# Side-chain swaps in a minibinder against YceD

The target is the large ribosomal RNA subunit accumulation protein YceD from Gammaproteobacteria, possibly a single domain of it.

Target sequence: MAIGQLPKTFDPRKLARQGRQYQGSLVLSQFDRLVGSLVDDKGEVQVDLSFSLSEDNRVVLEGHVEAELSMICQRCLEVAKLPVRADLHLMGVLTDEQAKALPENFEPLMFGDEPVELLPILEEELILALPLVAYHPPEDCSAQRYYTTESEDEAQAAAVEAEKERKNSNPFSVLAKLKTDTTIQES

Starting binder, 66 residues: GIEISISIQRRRRRGRSIVEANANVRIERRGRVVELDIQLRRRGVTEREALAAVILQILRFIRRHQ

The two are predicted to dock like this:
């Protein structure tokens, strides 16, 4: 197996037959969708990929991507640099029917005759791995500022109410405490 | 006034679930408008957890603009 530089585009079948492995980094600022959720776009994304064939000669792409991402801590409202890691377990499919039949631990990698772009694949995996709410590690957080935990409790309570009865309750009553005309739409 | 819209969907694909949440918050005061769009896609979370996270961001946004 050979370790090479990260390709921008690739033929999944060719790389899997060759048993190719890649290790490298990409500039974070190239990830346009991901950086929309971040404070800044500084840094790199570390990538480790392995292509192989399954026993049924299906393309398999496995590996991981890692980055240190800057997000706003929702307790202290200061920037937190958080490690994010996504593990990739992709198997090649040509049809939706094949995708439905994949082993449980695999996600579909759809491809045809066209070269596949690597960056969008890695970007989607990182987006899916982001924390729902960013927090500093406890030792780095100055949560005693004017930030309060009441908002976290209120948001959780509203979510619980929404889950129970969407039609007959106002799960957003905590939002209505704000002293303005509030119109809430849920779908 | 304050206008809030939230939609949350779980998409089951191949035995796993991804939660998609979209929200828009629009605050209008005396001709001034501020707006927040939240677009969230995550693996391995529940709809309740995603909704709680979206509501938290909305609360932070509204309180910052009061």

The binder has three strands and a helix. Its first strand pairs with the target's strand at T183 and Q185, while its third strand and the following loop meet target E124 to L132. Its helix lies against the target's helical stretch from S151 to E163 and reaches target F172 to L178.

All structures and binding effects described here are computed, not measured. Each step makes one or more swaps in the parent sequence, meaning the best design so far.

## Step 1: L59E

The predicted affinity of the L59E variant comes out behind that of the parent sequence. In the binder's helix, L59 rests against target E154, A155, V174 and L175. Glutamate touches only target F172 and L175, the pose shifts, and binder R48 loses its salt bridge to target E163. A negative charge probably suits this largely nonpolar patch poorly, especially beside the target's own E154.

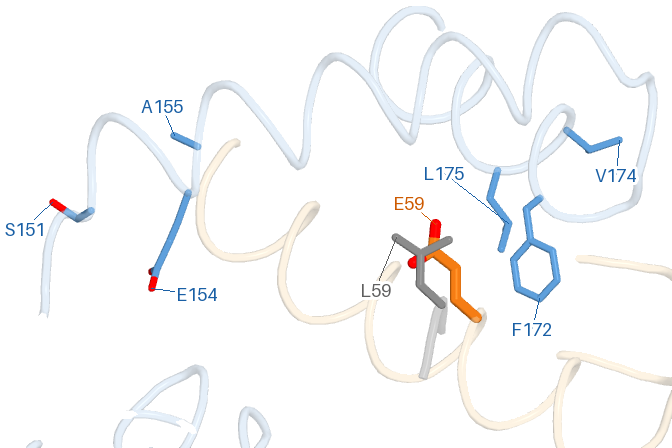
L59E near target E154, A155, F172, V174 and L175, with the old side chain in gray, the new one in orange and target residues in blue. Each close-up shows one of several predicted models, with close polar atoms joined by dashes; the discussion ignores those that don't recur across predictions.

## Step 2: I2L and L59V

The variant with I2L and L59V is predicted to engage the target less strongly than the parent sequence does. In the binder's first strand, L2 touches target K179 but lacks the backbone hydrogen bond that I2 makes with target T183. V59 trades the leucine's contacts for target L178, and the pose shifts. Weaker strand pairing and a shorter helix side chain could both contribute.

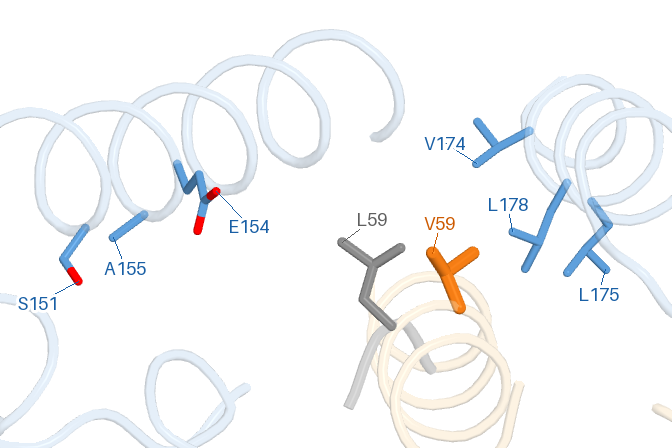
L59V with target E154, A155, V174, L175 and L178.

## Step 3: G1H

In the predictions, the G1H variant is about as good a binder as the parent sequence. Glycine at the binder's N-terminus only grazes target D181, and histidine only grazes target D181 and T183. The added ring appears to find little to hold, and the swap is not kept.

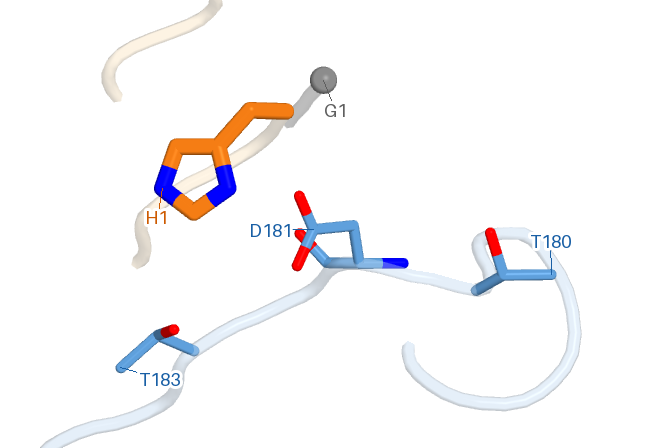
G1H beside target T180, D181 and T183.

## Step 4: R42K

Set against the parent sequence, the R42K variant is a far stronger predicted binder. In the binder's third strand, R42 hydrogen-bonds to the backbone of target L130 and P131 and leans on target L130 and L132. Lysine instead bonds to the backbone of target L128 and L130, where its compact ammonium group may fit among the carbonyls better than a broad guanidinium does.

The effects spread. Binder R43 gives up its backbone bond with target L128, and binder V45 leaves target L132. Meanwhile binder R14 gains contact with target M110, and binder R16 touches target P108 and bonds to the backbone of target F106. R42K is carried forward.

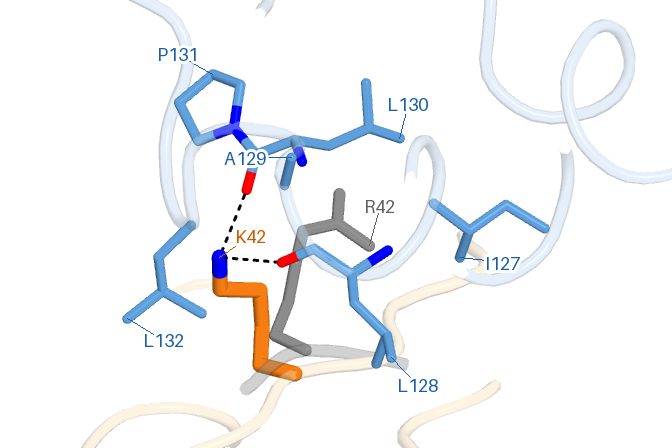
R42K beside target L128, L130, P131 and L132.

## Step 5: A53D and L56K

With A53D and L56K, predicted affinity falls far behind that of the parent sequence. Both positions lie in the binder's helix, with A53 against target L132 and L56 against target Q74, S151 and E152. The variant cannot be placed reliably on the target, so its contacts are unknown. Burying aspartate beside a leucine is a plausible cost, but neither swap is tested alone.

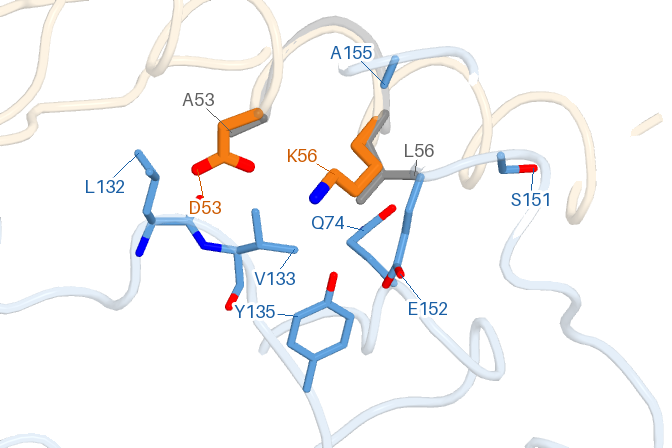
L56K and A53D near target Q74, L132, S151 and E152, with the variant laid onto the earlier design's pose.

## Step 6: L51Y and A53V

The variant with L51Y and A53V is expected to engage the target far less strongly than the parent sequence does. Binder L51 normally sits against target A159 and F172, and binder A53 against target L132. Again no trustworthy pose emerges. Both swaps enlarge side chains on the helix, so crowding at either position is a possible cause.

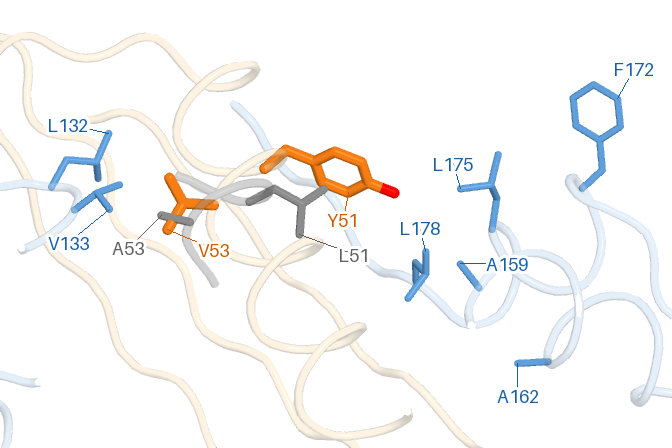
L51Y and A53V near target L132, A159 and F172.

## Step 7: R16L

The R16L variant is modelled as a far worse binder than the parent sequence. R16, in the binder's second strand, forms a salt bridge with target E107 and a hydrogen bond to the backbone of target F106. Leucine still lies against target E107 and P108 but can make neither polar bond, and binder I6 and L51 also lose target F172. Nonpolar contact alone seems unable to replace the arginine's charged tip.

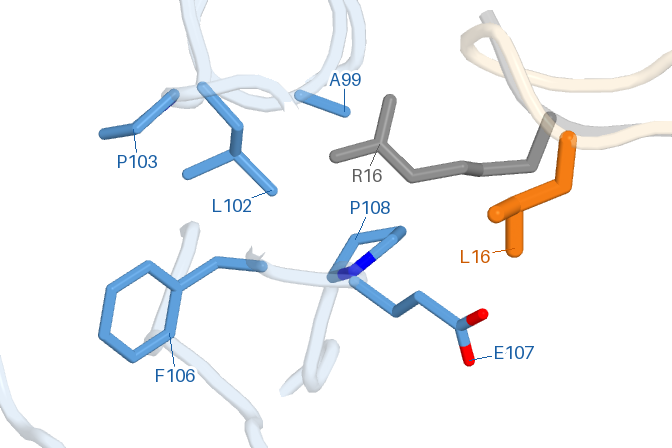
R16L beside target F106, E107 and P108.

## Step 8: T46S

The T46S variant and the parent sequence are roughly equivalent predicted binders. Position 46 lies in the loop before the binder's helix, and neither threonine nor serine keeps a lasting contact with the target. Binder V45 gains target L132 and binder L56 gains target V133, without a clear benefit. The parent sequence stays.

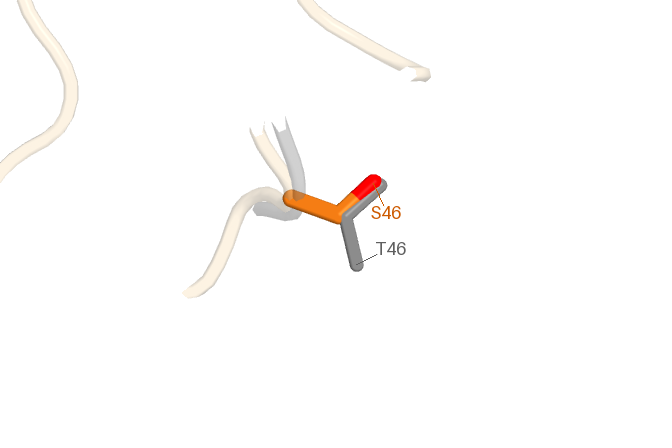
T46S, with no target residue close enough to be drawn.

## Step 9: E3L

The computed affinity of the E3L variant comes out far behind that of the parent sequence. In the binder's first strand, E3 hardly reaches target T183, whereas leucine settles against it. Binder I2 also gains a backbone bond with target D181, but binder I4, I6 and R48 lose target L175, F172 and A159, respectively. The local contact does not explain the decline, which may reflect this wider rearrangement.

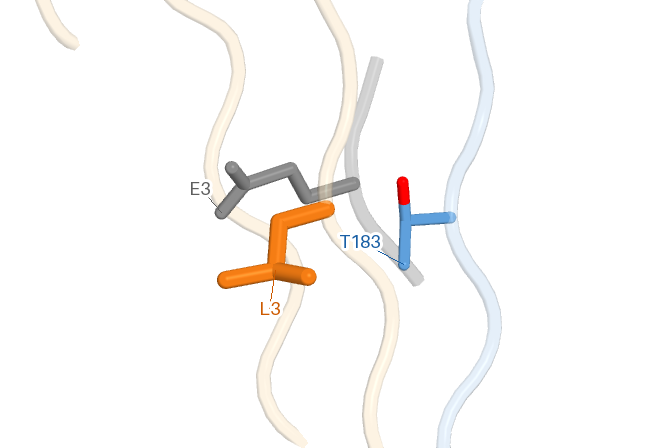
E3L beside target T183.

## Step 10: L59V

On its own, L59V is predicted to make the binder engage the target less strongly than the parent sequence does. Binder L59 here spans target E154, A155 and L175, while valine touches only target V174. Valine is shorter and less favorable in a helix. Taken with L59E, this suggests that the position needs both the reach and the nonpolar character of leucine.

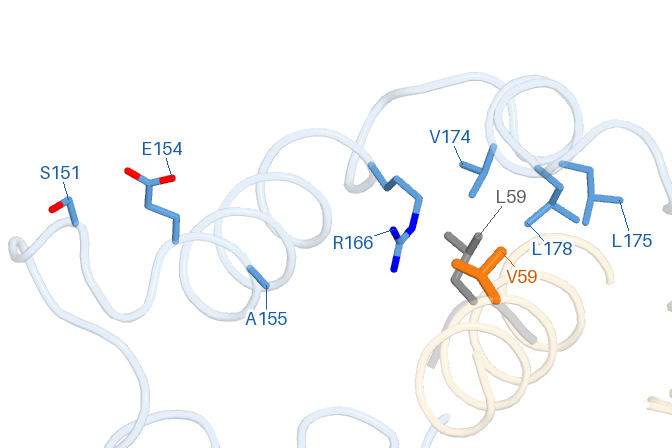
L59V with target E154, A155, V174 and L175.

## Step 11: I2E and K42N

The variant with I2E and K42N is a far worse predicted binder than the parent sequence. Binder I2 rests on target K179 and pairs with the backbone of target T183, and glutamate keeps neither contact. Binder N42 retains the backbone bond to target L130 and touches target L132, but loses the bond to target L128. Binder R16 also loses its bond to target F106. A frayed first strand or the shorter, neutral residue at 42 could each be responsible.

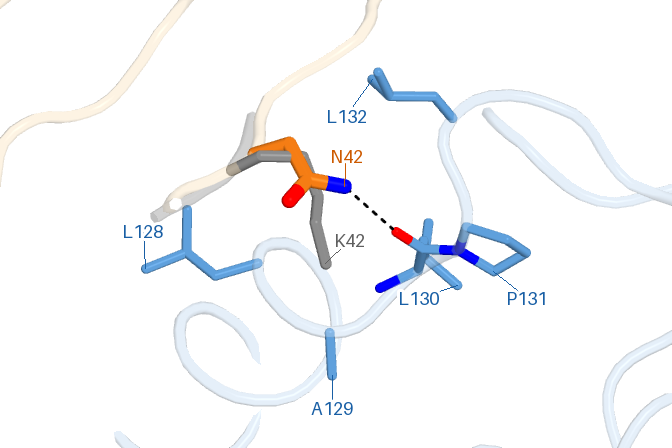
K42N beside target L128, L130 and L132.

## Step 12: R16F and I55V

Set against the parent sequence, the variant with R16F and I55V is computed to be a far weaker binder. Binder F16 lies against target E107 and P108 but lacks the salt bridge and the bond to target F106. In the binder's helix, V55 keeps target A155 and A158 while losing F172. The pattern at 16 resembles R16L, although the smaller valine may add to the loss.

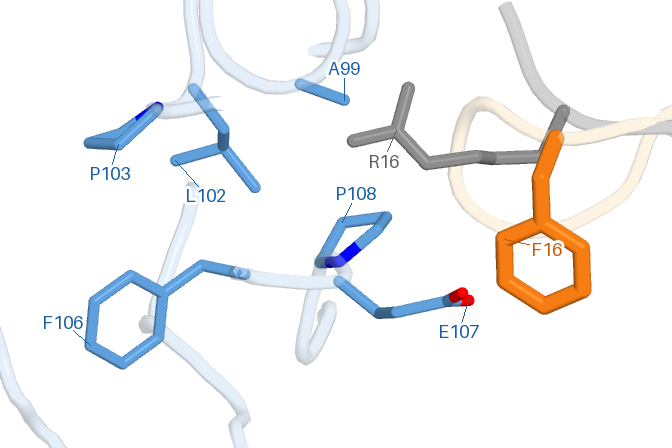
R16F beside target F106, E107 and P108.

## Step 13: I27L and D37N

With I27L and D37N, predicted affinity comes out ahead of the parent sequence's. These positions lie in the binder's second and third strands, and neither holds a steady target contact before or after. Elsewhere, binder R16 gains a bond to the backbone of target P103, binder L56 gains target V133, and binder L59 loses target E154. The benefit is presumably indirect, perhaps through the binder's own fold, and cannot be assigned to either swap. Both are carried forward.

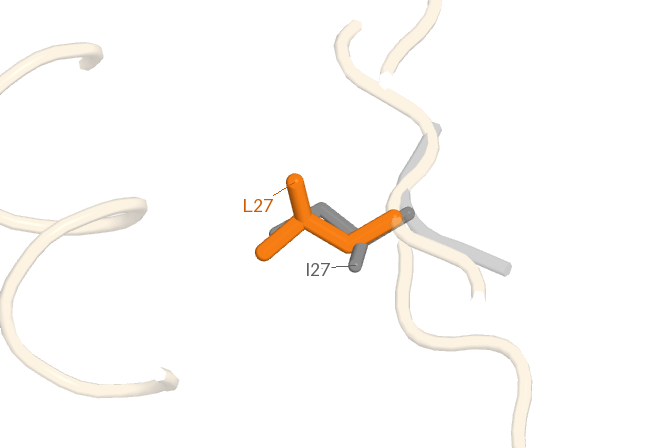
I27L, with no target residue close enough to be drawn.

## Step 14: R16F and Q57R

The variant with R16F and Q57R is expected to engage the target far less strongly than the parent sequence does. Binder R16 now bonds to the backbone of target P103 and F106 as well as pairing with target E107, while Q57 in the binder's helix touches target Q74. The variant's placement is too uncertain to yield contacts. Losing R16 could be enough, so little can be concluded about Q57R.

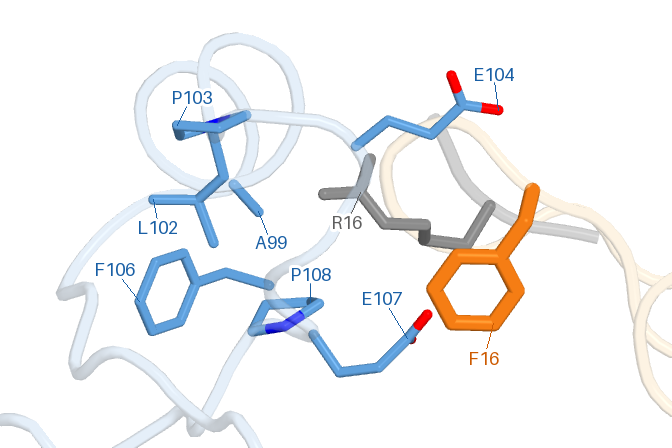
R16F near target P103, F106 and E107, with the variant laid onto the earlier design's pose.

## Step 15: R16K and A52I

In the predictions, the variant with R16K and A52I is a far worse binder than the parent sequence. Binder K16 keeps the positive charge and still touches target E107 and P108, yet forms neither the salt bridge nor the backbone bonds. Nearby, binder R14 loses target D96 and A99. In the binder's helix, I52 presses against target A155, Q156 and A159, which alanine only skims. Arginine's reach and multiple hydrogen-bond donors may be what position 16 needs, but the added bulk at 52 could also hurt.

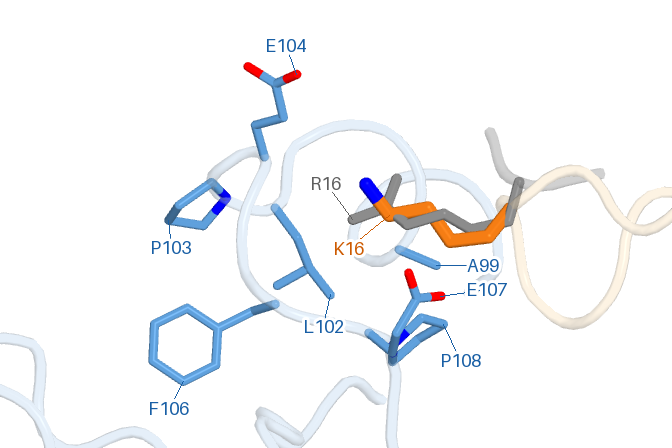
R16K beside target P103, F106, E107 and P108.

## Step 16: R16F and K42R

Set against the parent sequence, the variant with R16F and K42R is a far weaker predicted binder. Binder F16 keeps only a contact with target E107, without the polar bonds, and binder R14 loses target D96 and M110. Binder R42 returns to its original arrangement along target L130 to L132 and gives up the bond to target L128. The earlier single swaps at 16 and 42 suggest that both changes are costly.

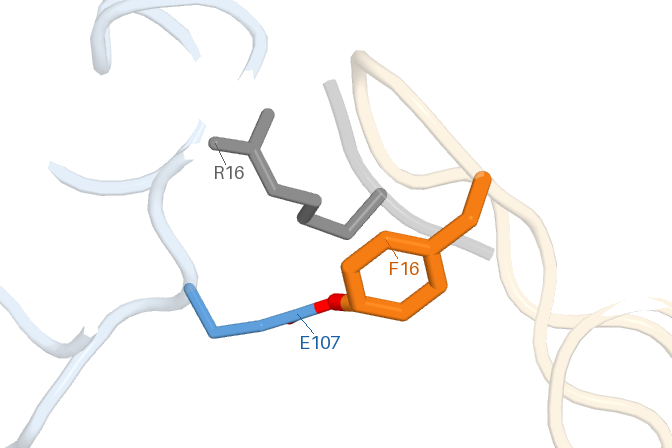
R16F beside target E107, with the old binder laid onto the new pose.

## Step 17: R48A

The predicted affinity of the R48A variant comes out about even with that of the parent sequence. Early in the binder's helix, R48 lies along target A159, V160 and E163 and forms a salt bridge with E163. Alanine loses all of this, while binder R64 gains a salt bridge to target E78. The original bridge may be worth little, as exposed ones often are, or the new one may compensate. The swap is not kept.

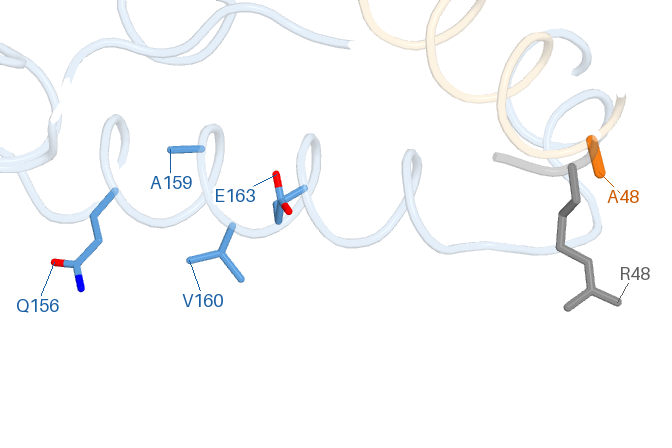
R48A near target A159, V160 and E163.

## The resulting design

The best design comes from step 13 and carries I27L, D37N and R42K. It is predicted to bind far better than the starting binder, and its interface is modelled with confidence.

Final sequence: GIEISISIQRRRRRGRSIVEANANVRLERRGRVVELNIQLRKRGVTEREALAAVILQILRFIRRHQ

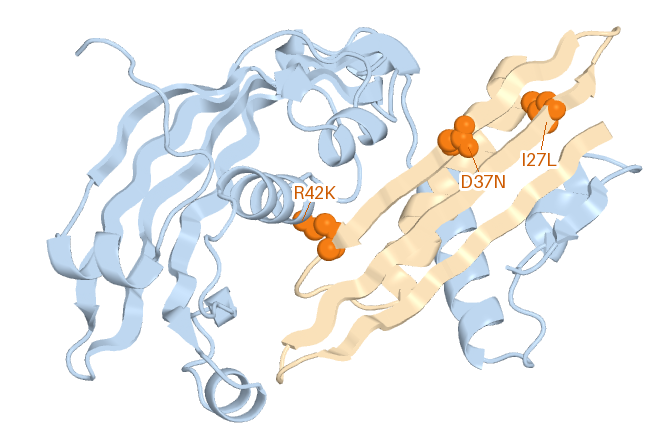
The whole final complex, with the target in pale blue, the binder in pale orange and the side chains that differ from the start as orange spheres.

## What the target wants from a binder

The predictions favor two specific basic side chains. Arginine at binder position 16 pairs with target E107 and bonds to the backbone of target P103 and F106, and every variant lacking it is predicted to bind far worse. At binder position 42, lysine is preferred over arginine and bonds to the backbone of target L128 and L130. Equal charge does not make the two residues interchangeable.

Along the binder's helix, the predictions favor leucine at 59, facing target A155, V174 and L175, over glutamate or valine. Paired swaps more tentatively support keeping L51, A53, I55 and L56, and avoiding added charge or bulk on that face. In the binder's first strand, I2 and I4 pair with the target's strand at T183 and Q185, and leucine in place of binder E3 is disfavored.

Binder positions 1, 46 and 48 tolerate the swaps tried, and L27 with N37 is favored as a pair despite making no steady target contact. Above all, the predictions argue against trading the polar bonds at binder position 16 for nonpolar contact.